# Tuning a nanobody against a DUF5063 protein

The target was a DUF5063 domain-containing protein from Cystobacterineae.

Target sequence: MTRKDILEAVKRFVGVLDEQSHIEDREGALRAALDRLALAYHFAAVPFDQTKHPDAPRADYWSLRECIAPLFPALGLYNEALHIVDKVGESELSIGDAIDDLTDIAMDLHSVLFRWENTSEEDALWHFRFGFETHWGLHLRSLQLYLHQRAF

Starting nanobody, numbered sequentially along the chain: QVQLVESGGGSVQAGGSLRLSCAASGSLSSFATLGWFRQAPGKEREGVAALYTATGYAYYANSVKGRFTVSLDNAKNTVYLQMNSLKPEDTALYYCAATKLRSLGFYPPEYYAYWGQGTQVTVSA

Predicted starting complex, target first:
């Protein structure tokens, strides 16, 4: 994937969350968009961040959540293990929230799009990678398992 | 039922530091998210920091980013809030809270099931 392909993967995901889009199977389109984002991570390598850049503006979480929730009326809360890598067979349960997952991924990726337009491609890619490793990647992987079990 | 008890509040001059502690009667690592909130007089309760227990990842409000640090000591079953470079606007009653919801951001207070009584922090000019 090129840098342009990574940008298109981000735009495709954001487009699935846009009610102006005419999408026949929005959950199916969401599953495909999430897969492309996960793949794009492996192609987003940059050597280092440059000097200091301005922070991206932050969307209001609850306003964005309220826009997203009506697009997916069947999505909700789900079970997950709190500990995956350790406490095998003994982990406590936690509660995932599919609309929270979408909202948190969207907030991070809107910040990536802002940086792509207003700072640099390297700054945008660095934040895309960092966010996957520390933030929106966990949301994406948890959401993917939930969506898979819903579909199949 | 888990009981949460904050301590470490007090009065300091601007530029000073305080470390808040939150002890629990049950395992804090059994919750997905631990949070610190604050409420200044006449204001709504606001999120300050949140910690995802499974990875140790932390979120901070923009107003405290770079000055405050949240951490969990599993062995002591205690969550901490280290507050540096304190400002008069940090004056508030500080609460710790816990939830089973996995969120890597701030949920409103209504989404947290367990709360401490709060500890007062006062920062004078």
């Amino acid at each position: 994937m090129t840098r342009k392909d990574i940008l298109e993967a981000v735009k495709r995901f954001v487009g699935v969350l846009d009610e102006q889009s005419h999408i026949e199977d929005r959950e199916g389109a969401l599953r495909a968009a999430l897969d492309r984002l996960a793949l794009a991570y492996h192609f987003a390598a940059v050597p280092f961040d440059q000097t200091k850049h301005p922070d991206a503006p932050r969307a209001d979480y609850w306003s964005l959540r309220e826009c997203i929730a009506p697009l997916f009326p069947a999505l909700g809360l789900y079970n997950e293990a709190l500990h995956i890598v350790d406490k095998v067979g003994e982990s406590e349960l936690s509660i995932g929230d599919a609309i929270d997952d979408l909202t948190d991924i969207a907030m991070d990726l809107h910040s990536v799009l802002f940086r792509w337009e207003n700072t640099s491609e390297e700054d945008a890619l660095w934040h895309f990678r960092f966010g996957f490793e520390t933030h929106w990647g966990l949301h994406l992987r948890s959401l993917q398992l939930y969506l898979h079990q819903r579909a199949f | 039922q888990v009981q949460l008890v904050e301590s470490g509040g007090g009065s300091v001059q601007a530029g000073g530091s305080l470390r808040l502690s939150c002890a629990a009667s049950g395992s804090l690592s059994s919750f997905a998210t631990l949070g610190w909130f604050r409420q200044a007089p006449g204001k709504e309760r606001e999120g300050v920091a949140a910690l995802y227990t499974a990875t140790g990842y932390a979120y901070y409000a923009n107003s405290v980013k770079g000055r405050f640090t949240v951490s969990l000591d599993n062995a002591k079953n205690t969550v901490y809030l280290q507050m540096n470079s304190l400002k008069p606007e940090d004056t508030a009653l500080y609460y710790c809270a816990a939830t089973k919801l996995r969120s890597l951001g701030f949920y409103p207070p209504e989404y947290y099931a367990y709360w401490g009584q709060g500890t007062q922090v006062t920062v004078s000019a």

All structures and outcomes here were computed, not measured, with each effect judged by comparing predicted interfaces.

## CDR2 and CDR3 near target H135, L138 and I95

The first mutant combined two swaps in the nanobody's binding loops, Y59H in CDR2 and L104P in CDR3. Y59 had no consistent contact with the target, while L104 rested against target H135. Compared with the starting sequence, which served as the working design, the mutant showed a loss of predicted affinity and was dropped.

It could not be placed on the target with confidence. Proline restricts the backbone and may have bent CDR3 out of shape, but the two swaps were not tested separately.

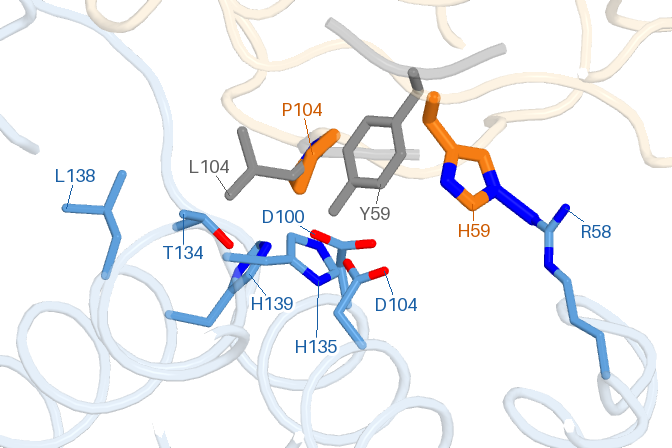
L104P and Y59H near target residues including T134, H135 and L138, with old side chains in gray, new ones in orange and target residues in blue. Throughout, dashed lines are the polar contacts of just the one model drawn; a bond that most other predictions lack is treated as absent in the text.

The Y52R mutant was built from the same working design, replacing a CDR2 tyrosine that lay against target L138. It was predicted to be a much weaker binder, and Y52 stayed. No reliable binding arrangement emerged. A likely explanation is that a flexible, charged arginine was a poor substitute for an aromatic ring beside a nonpolar leucine.

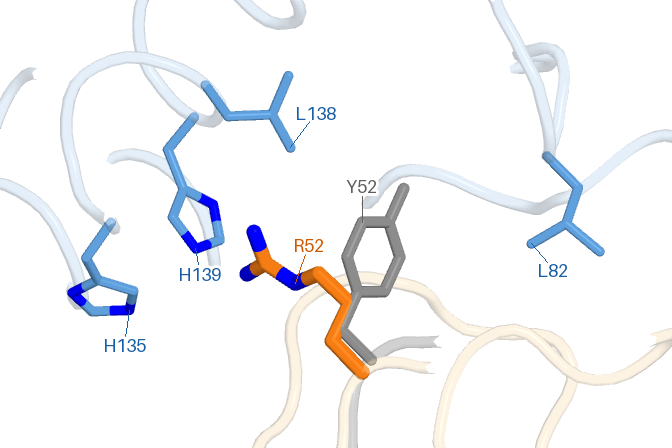
Y52R with target L82, H135, L138 and H139.

Next came T53Y in CDR2 together with K100Q in CDR3. T53 only grazed target L82, whereas K100 leaned on target I95 and shared a backbone hydrogen bond with it. The predicted affinity of this mutant trailed that of the working design, so neither swap was kept.

Its position on the target was too uncertain to read contacts from. The bulk of the new tyrosine or the loss of the lysine's charge could each have been responsible.

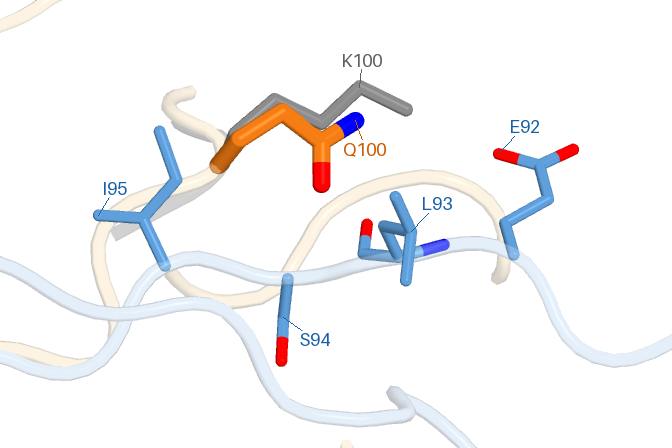
K100Q beside target E92, L93, S94 and I95.

L101F changed the neighboring CDR3 residue, a leucine that also sat against target I95. With this swap included, the nanobody was expected to outbind the working design, and the mutant took over that role.

F101 kept the I95 contact and reached target L77 as well. Both are nonpolar strand residues, and the larger ring probably covered more of their surface, shielding it from water.

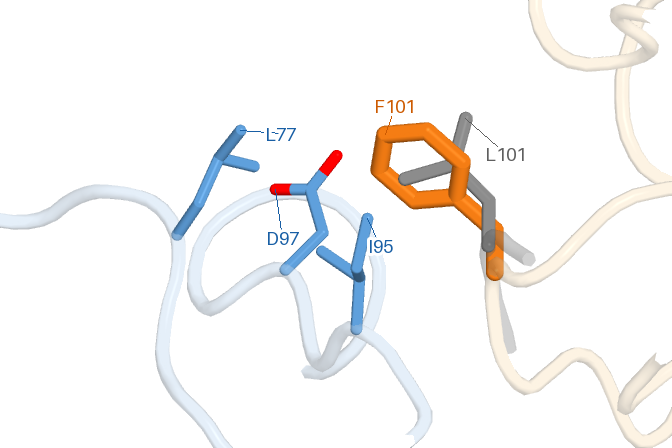
L101F with target L77, I95 and D97.

## The target helices around W62 and D104

P108I replaced a CDR3 proline that rested on target W62. The outcome was a large gain in predicted binding, and the swap joined L101F in the working design.

I108 still lay against W62, and the new contacts appeared elsewhere. The binder's Y107 now met target Y61 and formed a backbone hydrogen bond with W62, while its Y52 gained a hydrogen bond to target H139. Removing the rigid proline may have let the loop settle against this aromatic patch, with isoleucine preserving a nonpolar partner for the tryptophan.

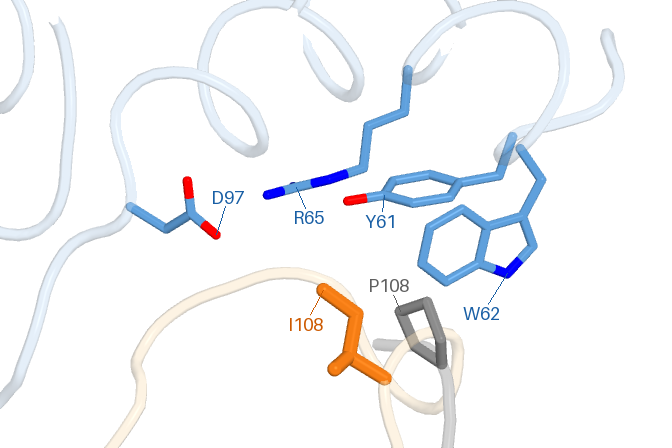
P108I with target Y61, W62, R65 and D97.

Another mutant paired Y59Q in CDR2 with G105S in CDR3. By this point Y59 brushed target D104 and H135, and G105 had no lasting target contact. Relative to the working design, the mutant showed a gain in predicted affinity, and both swaps were carried forward.

Q59 lay against target H135 and hydrogen-bonded to it, while S105 only skimmed target Y61, D100 and D104. Elsewhere in the binder, S103 gained a hydrogen bond to target D100, K100 settled against I95, Y52 traded its bond with H139 for contact with L138, and Y57 left H135. Glutamine's amide is a natural partner for histidine, but the serine could also have helped by steadying CDR3, so neither swap can claim the gain alone.

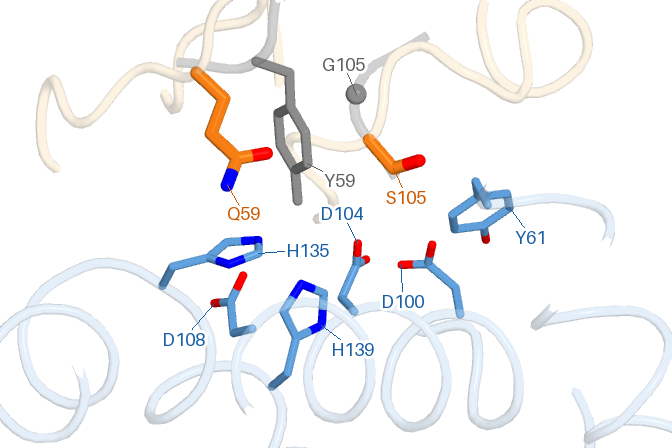
Y59Q and G105S near target residues including Y61, D100, D104 and H135.

## CDR1 and the aromatic side chains of CDR3

The F31Y mutant added a hydroxyl to a CDR1 ring that made only glancing contact with target L82. It was predicted to be neither stronger nor weaker than the working design, which kept F31.

Y31 stayed just as marginal to the interface. The binder's S29 gained a backbone hydrogen bond with target H83, and its S30 bonded to target E92. Such bonds may add little at an exposed edge, where water can satisfy the same groups.

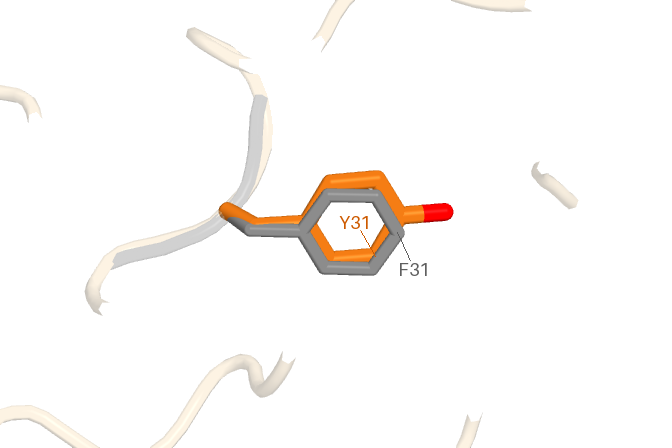
F31Y, with no target residue close enough to be drawn.

Y107H altered a CDR3 tyrosine that hydrogen-bonded to target R58, lay against Y61 and made a backbone hydrogen bond with W62. The computed affinity roughly equaled that of the working design, and the swap was not adopted.

H107 lost the bond to R58 but kept the Y61 and W62 contacts, suggesting that a smaller ring could do the main job here. Changes farther away may have offset one another. For example, the binder's Y57 picked up target F130 and H135, while its R102 lost a hydrogen bond to target S142.

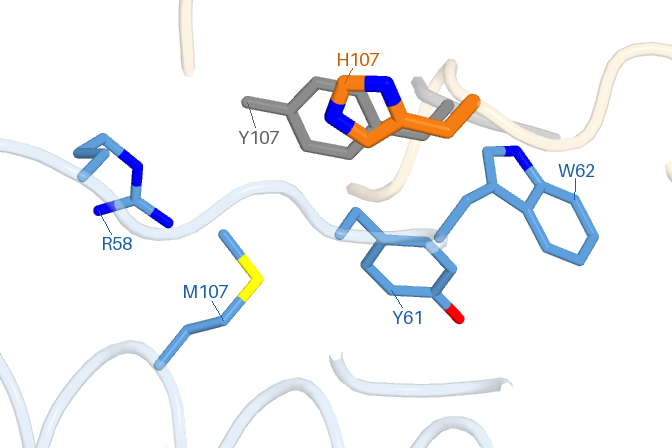
Y107H with target R58, Y61, W62 and M107.

A32W put tryptophan in place of a CDR1 alanine that lightly touched target L82 and S94. With it, the nanobody was expected to underperform the working design by a wide margin, so A32 remained.

W32 did press against target L82 and L138. However, the binder lost the contact of K100 with target I95, along with the hydrogen bonds from R102 to target Y78 and from framework residue N62 to target R58. The big ring probably crowded CDR3, making its own contacts at the expense of more valuable ones.

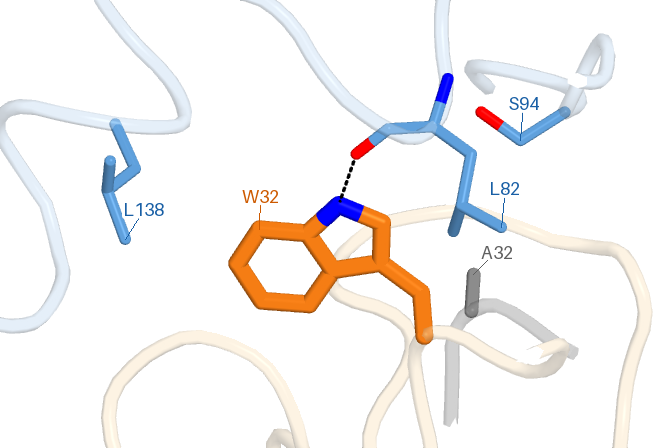
A32W with target L82, S94 and L138.

F101L restored the original leucine where phenylalanine spanned target L77 and I95. The result was a loss of predicted binding, and F101 was retained.

L101 reached only I95. The binder's Y111 also stopped resting against target D97, and its N62 lost the bond to target R58. This agreed with the earlier L101F result and suggested that covering L77 still mattered after the rest of the loop had changed.

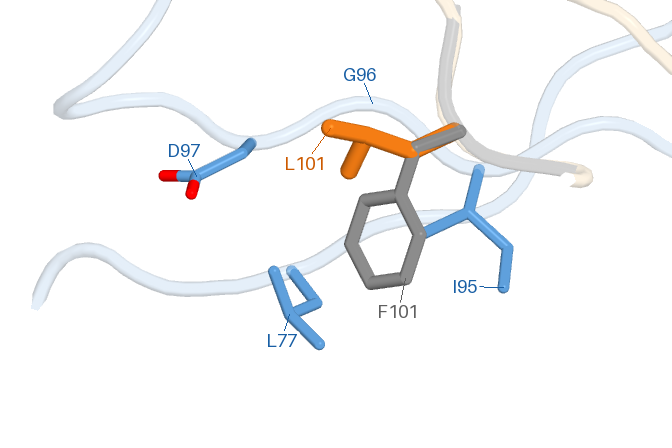
F101L with target L77, I95, G96 and D97.

## The target's acidic residues E80, D97 and D101

Y111R replaced a CDR3 tyrosine that hydrogen-bonded to target D97 and lay across D97 and D100. In comparison with the working design, this mutant showed lower predicted affinity and was set aside.

R111 formed a salt bridge with D97, but it also came close to the positively charged target R65 and no longer rested on D100. The binder's Q59 lost its hold on target H135 too. Repulsion from R65 may have helped cancel the benefit of the salt bridge, which is a reason to check an acidic residue's neighbors before offering it a positive charge.

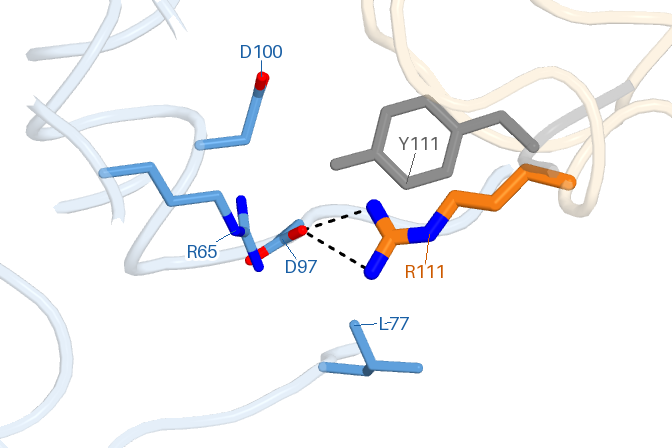
Y111R with target R65, L77, D97 and D100.

R102Y exchanged a CDR3 arginine for tyrosine. R102 formed salt bridges with target E80 and D101, hydrogen-bonded to Y78, H139 and S142, lay against E80 and L138, and paired its backbone with that of I95. The mutant was modelled as a far weaker binder than the working design, and R102 stayed.

No trustworthy placement was found for it. Arginine's long side chain ends in a positive group that donates hydrogen bonds in several directions, and a neutral ring presumably could not satisfy the same acidic, polar site.

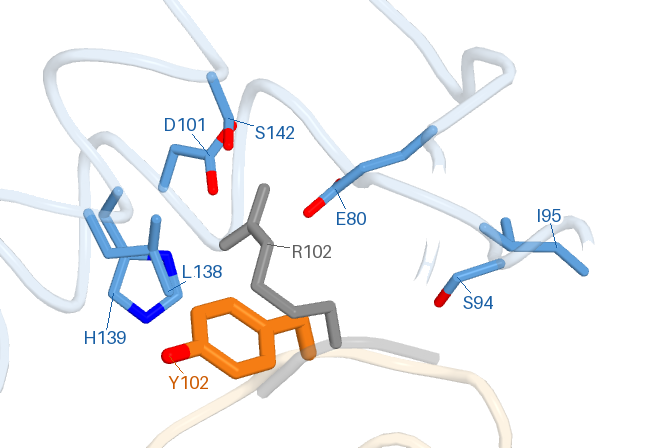
R102Y among target residues including E80, I95, D101, H139 and S142.

## The CDR1 edge and the nonpolar patches

S29G in CDR1 came together with I108G in CDR3. S29 just brushed target L82 and H83, while I108 sat against target Y61 and W62. The predicted affinity of the double mutant fell short of the working design's, and both swaps were discarded.

G29 remained peripheral, and G108 kept only a faint contact with W62. The binder's Y107 lost its hydrogen bonds with target R58 and W62, and new contacts, such as a bond from S105 to target D104, evidently did not compensate. Stripping the nonpolar side chain from position 108 seems the likelier cause, although that swap was not tested alone.

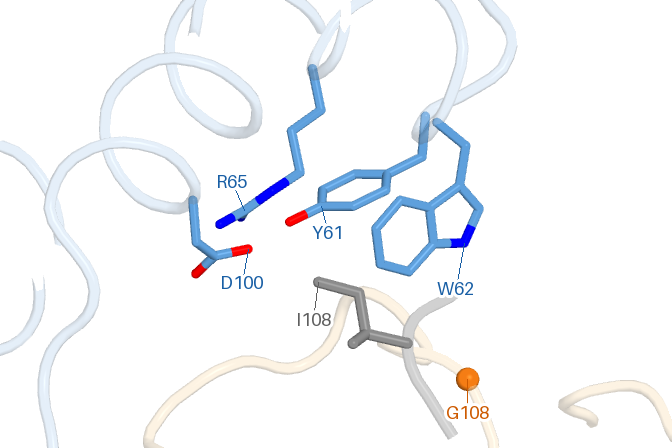
I108G with target Y61, W62, R65 and D100.

S29V changed the same CDR1 serine on the fringe of target L82 and H83. With valine there, the nanobody was expected to track the working design closely, and S29 was left in place. V29 made the same light contacts, so this side chain probably sat too far out for the change to matter.

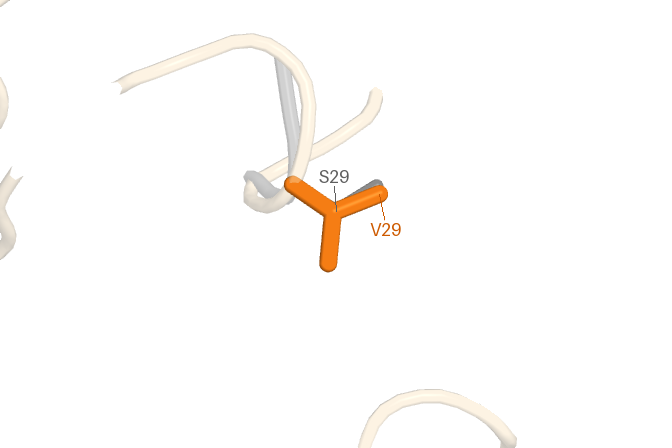
S29V, with no target residue near enough to be shown.

F101N put a small polar amide in place of the CDR3 ring covering target L77 and I95. The outcome was a large loss of predicted binding, and the working design again kept F101.

N101 hardly reached I95, and the binder's K100 no longer leaned on that residue either. The order at this position, phenylalanine ahead of leucine and well ahead of asparagine, fits a patch that rewards nonpolar coverage.

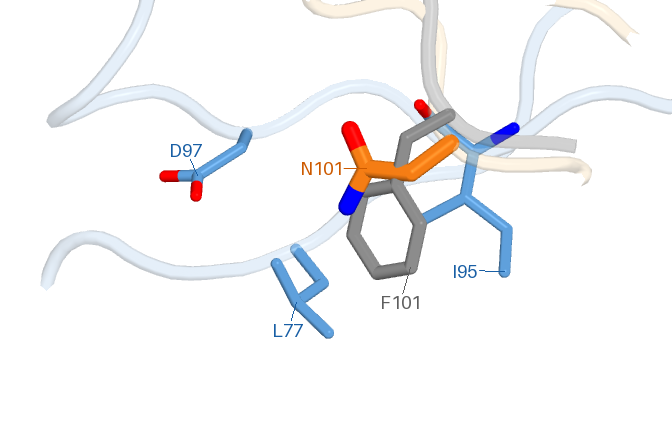
F101N with target L77, I95 and D97.

## The whole interface

The best design carried Y59Q, L101F, G105S and P108I. It was predicted to bind far better than the starting nanobody, and its interface was modelled with confidence.

Final sequence: QVQLVESGGGSVQAGGSLRLSCAASGSLSSFATLGWFRQAPGKEREGVAALYTATGYAQYANSVKGRFTVSLDNAKNTVYLQMNSLKPEDTALYYCAATKFRSLSFYIPEYYAYWGQGTQVTVSA

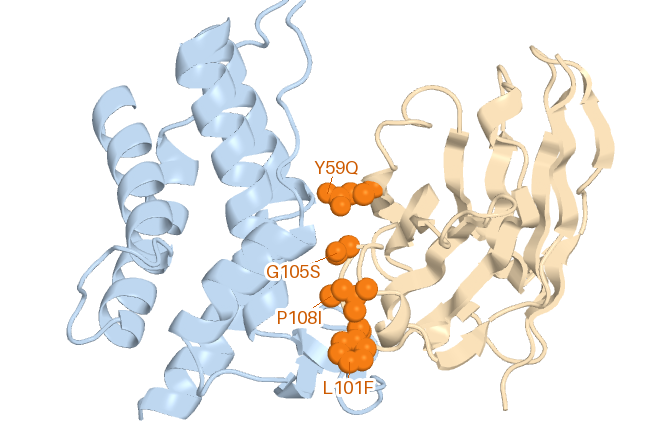
The whole final complex, with the target in pale blue, the binder in pale orange and side chains that differ from the start as orange spheres.

The predictions favored an interface carried mainly by CDR3. They called for arginine at 102 to meet target E80 and D101, a large nonpolar ring at 101 across target L77 and I95, and a nonpolar side chain such as isoleucine at 108 against target Y61 and W62. Tyrosine suited 111 beside target D97, while 107 accepted either tyrosine or histidine. In CDR2, they favored keeping tyrosine at 52 against target L138.

Support for the binder's Q59, K100, L104 and S105 came only from paired swaps. In the final model, Q59 and L104 both met target H135, and K100 combined its backbone bond to target I95 with a salt bridge to E92.

The predictions argued against arginine at 52 or 111, a smaller or polar residue at 101, tyrosine at 102 and tryptophan at 32. Less certainly, they also disfavored proline at 104 and glycine at 108. The single swaps at 29 and 31 made little difference, and extra contacts in CDR1 did not pay when they came at the cost of those made by CDR3.